Redesigning an antibody Fv against an actinomycete DUF6457 protein

The binder covers a mostly helical surface of a DUF6457 domain-containing protein from Actinomycetes, where aspartates and arginines alternate with hydrophobic side chains beside the N-terminal loop.

Target sequence: MSTLDDWIGQACAALDLPADLIPTDRRDALLDLTRDVAHGVARIAGPLTCYLVGVAVGRGADPEQALATLTALTGTVEQTKE

Starting heavy-chain and light-chain variable domains: VH: QVQLQESGPGLVAPSQSLSITCTVSGFSLTSSSVNWVRQPPGKGLEWLGMIRSTGRTFYNSALKSRLSISKDNSKSQVFLKMNSLHTDDTARYYCAREQDLSLAYWGQGTTLTVSS VL: DIVLTQSPASLSASVGETVTITCRASGNLIFGVAWYQQKQGKSPQLLVYSGSLLADGVPSRFSGSGSGTQYSLKINSLQPEDFGSYYCQHSDRSPETFGGGTKLEIK

Residues are numbered sequentially along each chain, not by an antibody scheme. All structures and binding effects here are computed predictions, not laboratory measurements. Each variant is compared with the working design, the best so far.

The first variant changes heavy-chain Asp100 to Glu and light-chain Ser94 to Phe. Asp100 forms a salt bridge with target Arg27 and a backbone hydrogen bond to target Asp28, while Ser94 has no steady contact. The predicted interface is less stable. Phe94 rests on target Arg35, and Glu100 keeps the old bonds while reaching target Leu4 and Leu31. It also nears target Asp5, so repulsion may contribute.

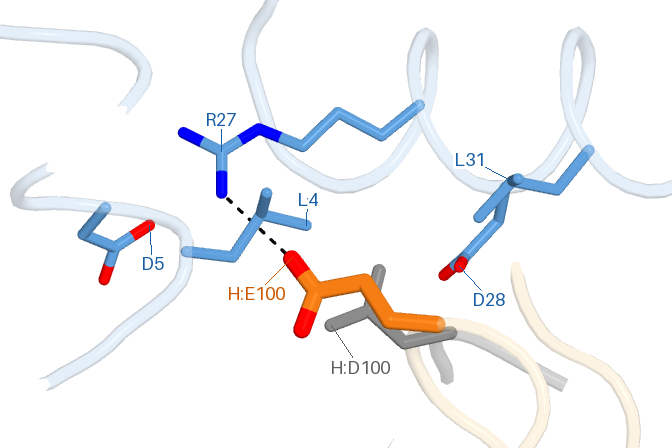
Heavy-chain Asp100 to Glu near target Asp5, Arg27 and Asp28, with the old side chain gray, the new one orange and target residues blue. In every panel, a dashed line is a polar contact in that particular model; the description keeps to bonds found in a majority of the models.

Next come light-chain Ile30 to Phe and Arg93 to Glu, at positions touching target Arg43 and His39 respectively. The pair boosts predicted binding and is carried forward. Phe30 spans target Arg43 and Pro47, Glu93 hydrogen-bonds to His39, and light-chain Asp92 gains a salt bridge with Arg43. A broader ring and a negative charge both plausibly suit this basic patch.

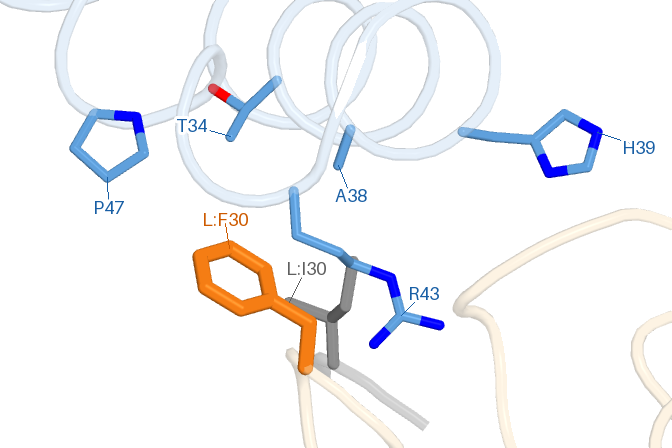
Light-chain Ile30 to Phe near target His39, Arg43 and Pro47.

Heavy-chain Ser31 to Arg, Gln99 to Glu and Asp100 to Ser alter residues that meet target Asp25 (lightly), Thr24 and Arg27 respectively. The binder is modelled as less sticky. Arg31 pairs with Asp25 and Glu99 stays on Thr24, but Ser100 gives up the Arg27 salt bridge, which may outweigh the gain.

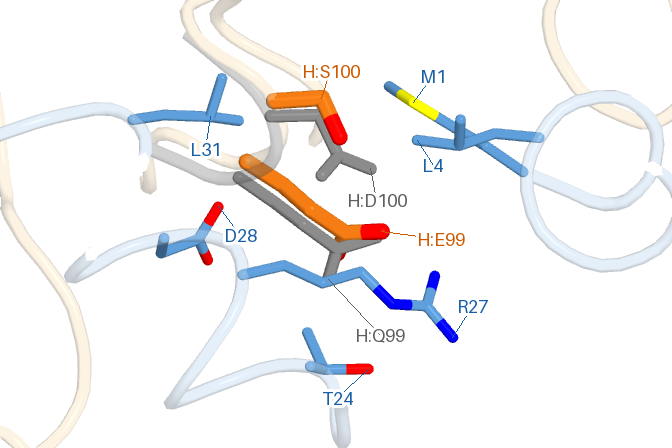
Heavy-chain Asp100 to Ser and Gln99 to Glu near target Thr24, Arg27 and Asp28.

Another variant combines heavy-chain Leu101 to Phe with light-chain Asn28 to Arg, Leu29 to Arg and Asp92 to Gly. Leu101 lies against target Leu31 and Arg35; the others border target Arg43. The computed interface is far less stable, with no reliable placement of the binder. Adding positive charges beside Arg43 while removing its acidic partner is a plausible cause.

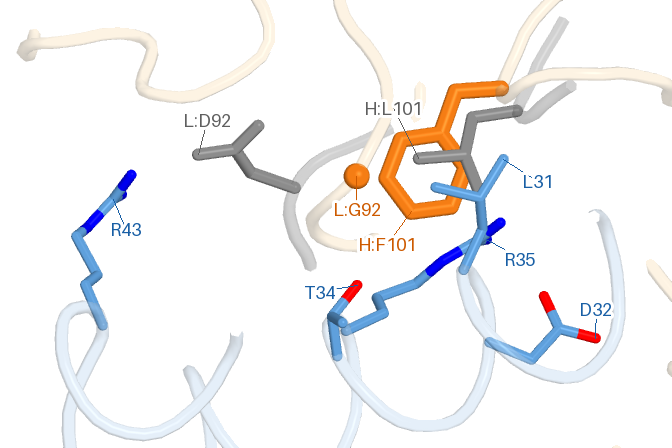
Heavy-chain Leu101 to Phe and light-chain Asp92 to Gly near target Leu31, Arg35 and Arg43.

Heavy-chain Ser33 to Tyr accompanies light-chain Phe30 to Leu, Ser91 to Pro and Glu93 to Leu. In that order, the old residues graze target Asp32, cover Arg43 and Pro47, make a backbone bond to Arg35, and hydrogen-bond to His39. Predicted binding is severely impaired, and the pose is uncertain. Proline might distort its loop, or tyrosine crowd Asp32.

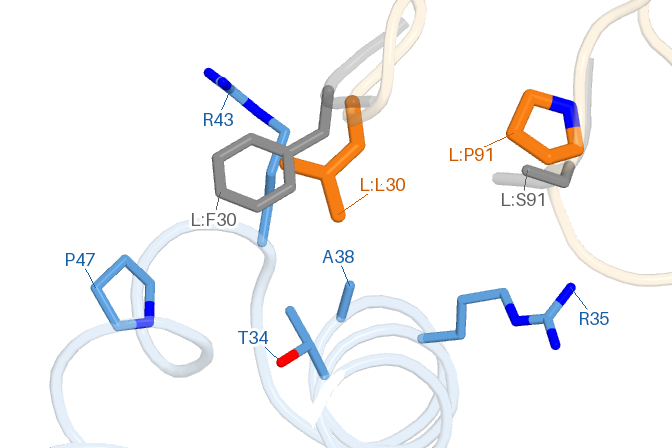
Light-chain Phe30 to Leu and Ser91 to Pro near target Arg35, Arg43 and Pro47.

Heavy-chain Arg56 to Asn and Phe58 to Tyr join light-chain Asp92 to Glu. Arg56 bridges target Asp36 and Glu78, Phe58 skims Asp36, and Asp92 pairs with target Arg43. The binder is predicted to be less sticky. Tyr58 and Glu92 behave like their predecessors, but Asn56 loses contact and heavy-chain Arg52 releases target Asp32. Weaker charge pairing is the likely cost.

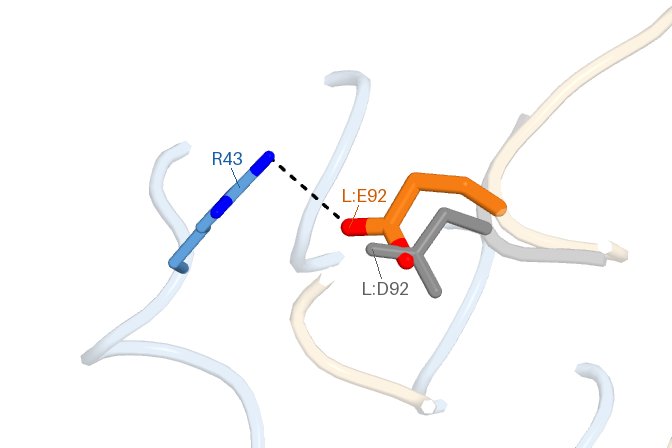
Light-chain Asp92 to Glu beside target Arg43.

Light-chain Phe30 to Ile and Glu93 to Arg restore the starting residues by target Pro47 and His39, alongside heavy-chain Ser32 to Tyr and light-chain Ser94 to Tyr, neither previously in steady contact. The modelled interface is much less stable. Tyr32 hydrogen-bonds to the backbone of target Asp25, and Tyr94 to target Arg35. However, Ile30 misses Pro47, Arg93 only brushes His39, and heavy-chain Arg56 loses target Asp36. The added contacts apparently cannot compensate.

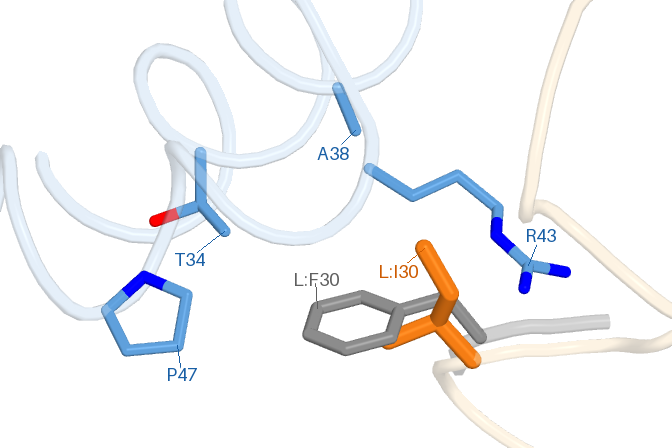
Light-chain Phe30 to Ile near target Arg43 and Pro47.

Heavy-chain Arg56 to Lys and Asp100 to Gly replace the partners of target Asp36 and Glu78, and of target Arg27. Together they impair predicted binding. Lys56 holds only Glu78, and Gly100 keeps only the backbone bond to target Asp28, again suggesting that the lost salt bridges matter.

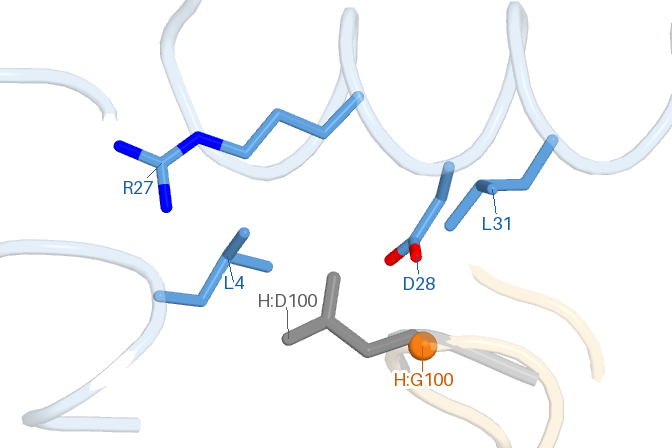
Heavy-chain Asp100 to Gly near target Arg27 and Asp28.

Heavy-chain Ser33 to Ile and Asp100 to Trp come with light-chain Leu29 to Tyr and Leu53 to Ile. The originals sit by target Asp32, Arg27, Arg43 and Thr3 respectively. The binder is modelled as far less sticky and finds no dependable position. Added bulk and the missing Asp100 charge are possible reasons.

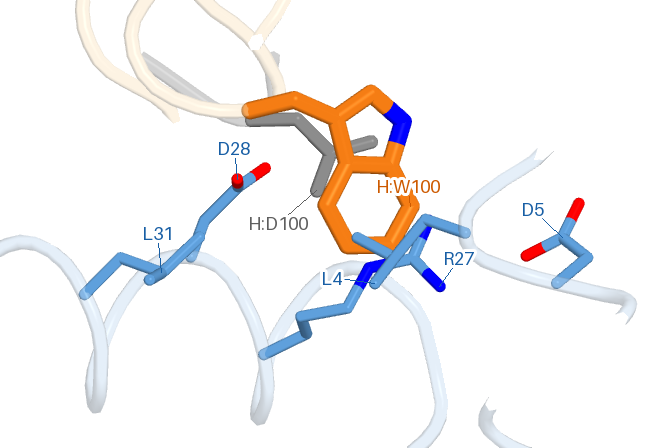
Heavy-chain Asp100 to Trp, overlaid on the working design's pose, near target Leu4, Arg27 and Leu31.

The next variant has heavy-chain Ser31 to Thr, Ser33 to His and Arg56 to Lys, all facing target acids (Asp25, Asp32, Asp36 and Glu78), plus light-chain Leu53 to His by target Thr3. The predicted interface is far less stable and too uncertain to read contacts from. Position 33 again carries a bulky residue, though its effect is not isolated.

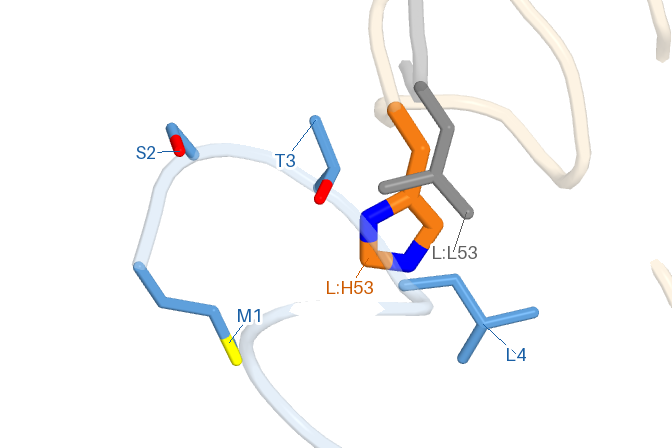
Light-chain Leu53 to His beside target Met1, Ser2, Thr3 and Leu4.

Heavy-chain Arg52 to Asn is combined with light-chain Asn28 to Tyr, Ser91 to Glu and Asp92 to Tyr. Arg52 bridges target Asp32 and Asp36, Ser91 bonds to target Arg35, and the others hold target Arg43. Predicted binding falls sharply, leaving the arrangement unresolved. Removing charged partners from both the acidic and basic patches probably contributes.

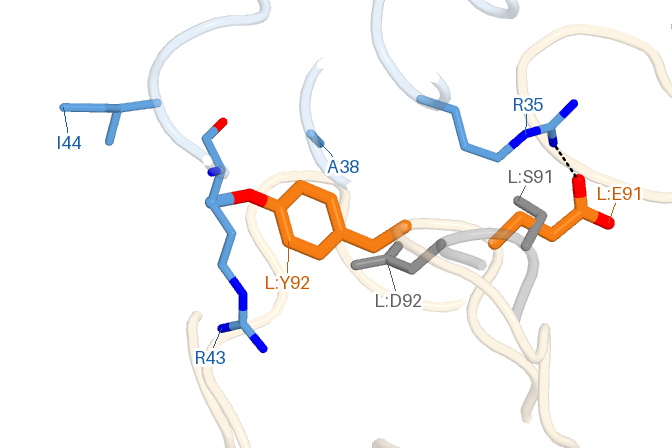
Light-chain Asp92 to Tyr and Ser91 to Glu near target Arg35 and Arg43.

Light-chain Asn28 to Asp, Leu53 to Phe, Ser94 to Phe and Glu96 to Asp follow. Asn28 bonds through its backbone to target Arg43, Leu53 touches target Thr3, Ser94 is free, and Glu96 pairs with target Arg35. The binder is predicted to be stickier, and this becomes the working design. Phe53 spreads over target Met1, Thr3 and Leu4, Phe94 covers Arg35, and both aspartates keep their predecessors' bonds. The extra packing may outweigh contacts lost between heavy-chain Glu98 and Arg35, and between light-chain Glu93 and target His39.

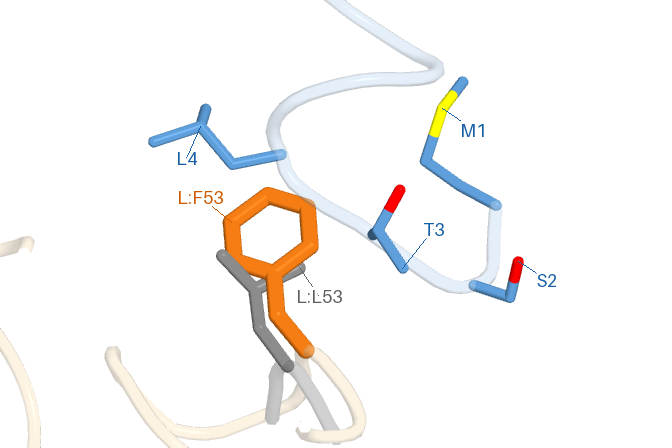
Light-chain Leu53 to Phe beside target Met1, Thr3 and Leu4.

Heavy-chain Asp100 to Glu returns, opposite target Arg27, with light-chain Ser91 to Ala by target Arg35. The computed interface is about as stable as before, and the working design stays. Glu100 again reaches target Leu4 and Leu31 while nearing Asp5, effects that may cancel. Ala91 keeps the Arg35 bond, which needs only backbone.

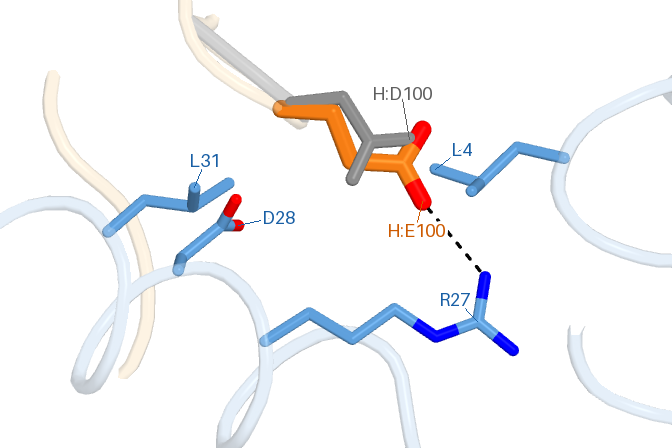
Heavy-chain Asp100 to Glu near target Leu4, Arg27 and Leu31.

Heavy-chain Arg56 to Ala and Asp100 to Leu join light-chain Glu93 to Asp and Asp96 to Thr. Glu93 only grazes target Arg35 and His39; the others pair with target Asp36, Arg27 and Arg35 respectively. The set impairs predicted binding. Leu100 nestles against target Leu4, Arg27 and Leu31, Asp93 bonds to His39, and heavy-chain Glu98 regains Arg35, but these seem not to repay the salt bridges removed.

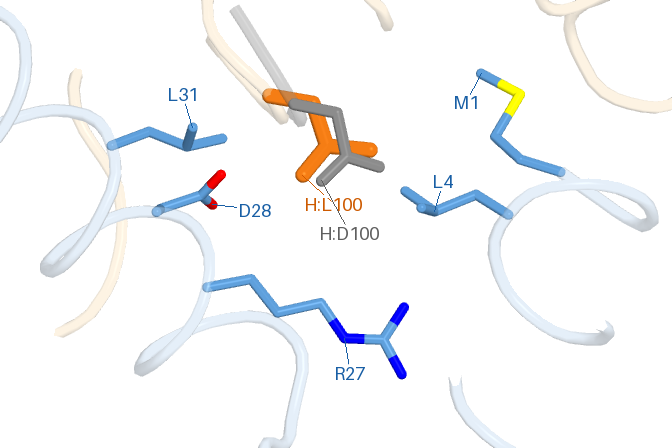
Heavy-chain Asp100 to Leu near target Leu4, Arg27 and Leu31.

Heavy-chain Asp100 to Glu, facing target Arg27, is now paired with light-chain Phe94 to Leu, on target Arg35. The binder is modelled as less sticky. Glu100 behaves as before, while Leu94 hardly reaches Arg35 and light-chain Ser91 loses its bond there. Since Glu100 is tolerated alongside Ala91, the missing ring is the likelier cause.

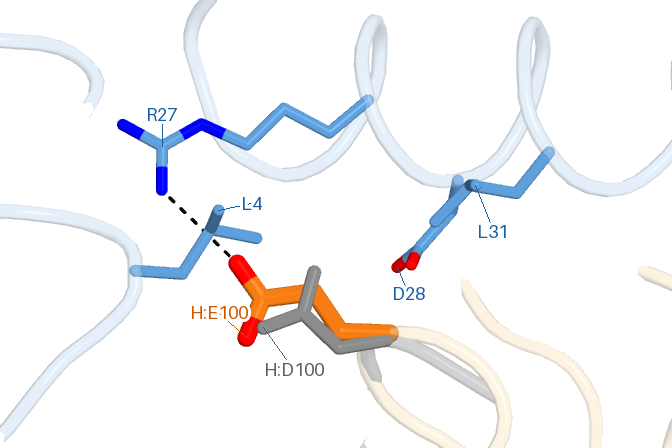
Heavy-chain Asp100 to Glu near target Arg27, Asp28 and Leu31.

Heavy-chain Ser33 to Asn and Ala104 to Arg come with light-chain Leu54 to Ser. Ser33 grazes target Asp32, Ala104 has no steady contact, and Leu54 bonds backbone to backbone with target Ser2. The predicted interface is more stable, and these changes are carried forward. Asn33 hydrogen-bonds to Asp32, plausibly reaching it without crowding, and Ser54 keeps its bond while touching target Met1. Arg104 stays off the target, so contacts explain no role for it.

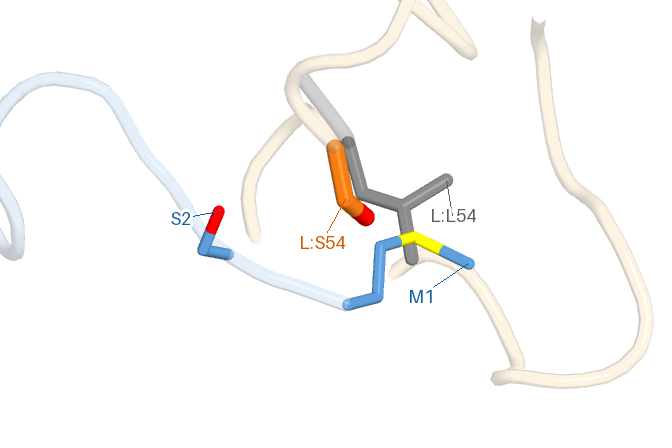
Light-chain Leu54 to Ser beside target Met1 and Ser2.

Light-chain Phe53 to Leu and Ser91 to Trp alter residues on target Thr3 and Leu4, and on target Arg35. Predicted binding is essentially unchanged, and neither is kept. Leu53 touches only Thr3, and Trp91 retains the backbone bond. Small gains nearby, including light-chain Tyr49 bonding to target Ser2, may offset the losses.

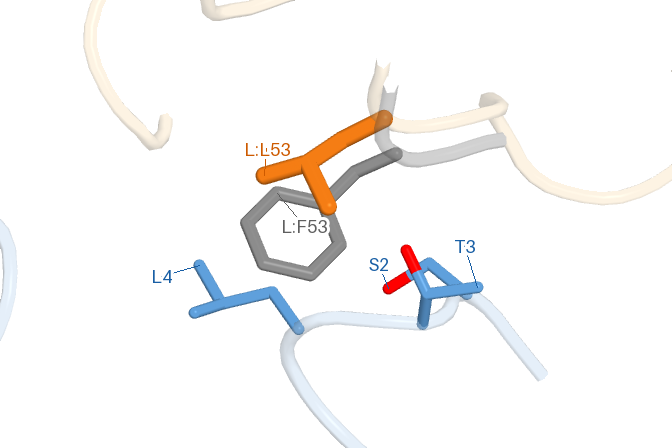
Light-chain Phe53 to Leu beside target Ser2, Thr3 and Leu4.

Heavy-chain Gln99 to Glu, on target Thr24, accompanies light-chain Phe53 to Leu, by target Thr3 and Leu4, and Ser91 to Asn and Phe94 to Pro, both at target Arg35. The binder is predicted to be less sticky. Glu99, Leu53 and Asn91 preserve their contacts, but Pro94 leaves Arg35 and heavy-chain Arg52 loses its salt bridge with target Asp32. Losing the ring at 94 is again a suspect.

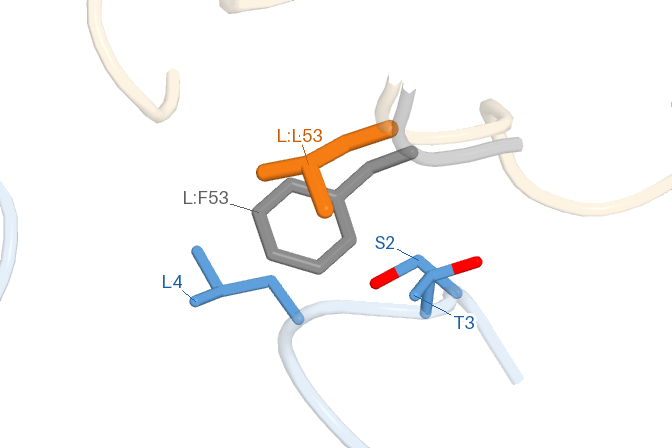
Light-chain Phe53 to Leu near target Thr3 and Leu4.

The best design overall carries heavy-chain Asn33 and Arg104 with light-chain Asp28, Phe30, Phe53, Ser54, Glu93, Phe94 and Asp96. It is predicted to bind far better than the start, with a confidently modelled interface.

Final sequences: VH: QVQLQESGPGLVAPSQSLSITCTVSGFSLTSSNVNWVRQPPGKGLEWLGMIRSTGRTFYNSALKSRLSISKDNSKSQVFLKMNSLHTDDTARYYCAREQDLSLRYWGQGTTLTVSS VL: DIVLTQSPASLSASVGETVTITCRASGDLFFGVAWYQQKQGKSPQLLVYSGSFSADGVPSRFSGSGSGTQYSLKINSLQPEDFGSYYCQHSDEFPDTFGGGTKLEIK

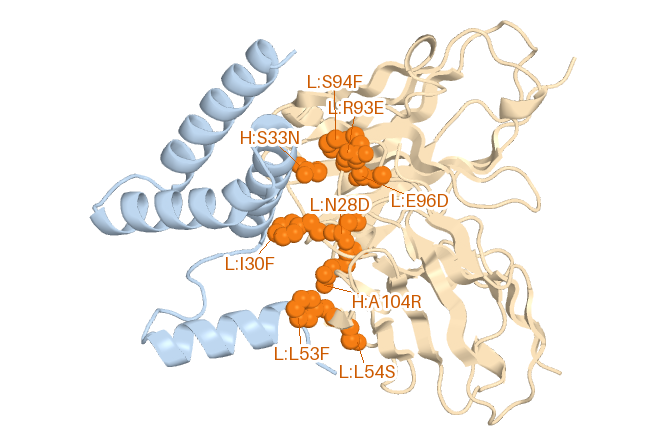
The whole final complex, with the target pale blue, the binder pale orange and side chains that differ from the start as orange spheres.

Although no change is tested alone, the predictions favor matching this target's charges patch by patch. Its Asp32, Asp36 and Glu78 suit arginines at heavy-chain 52 and 56, with a compact hydrogen-bonding asparagine at 33. Its Arg27 suits an acid at heavy-chain 100, where glutamate offers no gain over aspartate. Its Arg35 and Arg43 suit acids at light-chain 96, 92 and 28, together with phenylalanines at 94 and 30 to lie against the arginines. Heavy-chain Leu101 and light-chain Phe31 add packing around target Arg35, and a hydrophobic residue at light-chain 53 covers the N-terminal loop. Light-chain 91 binds through its backbone and tolerates alanine or tryptophan. The predictions argue against bulky residues at heavy-chain 33, positive charges near target Arg43, and trading established salt bridges for extra packing.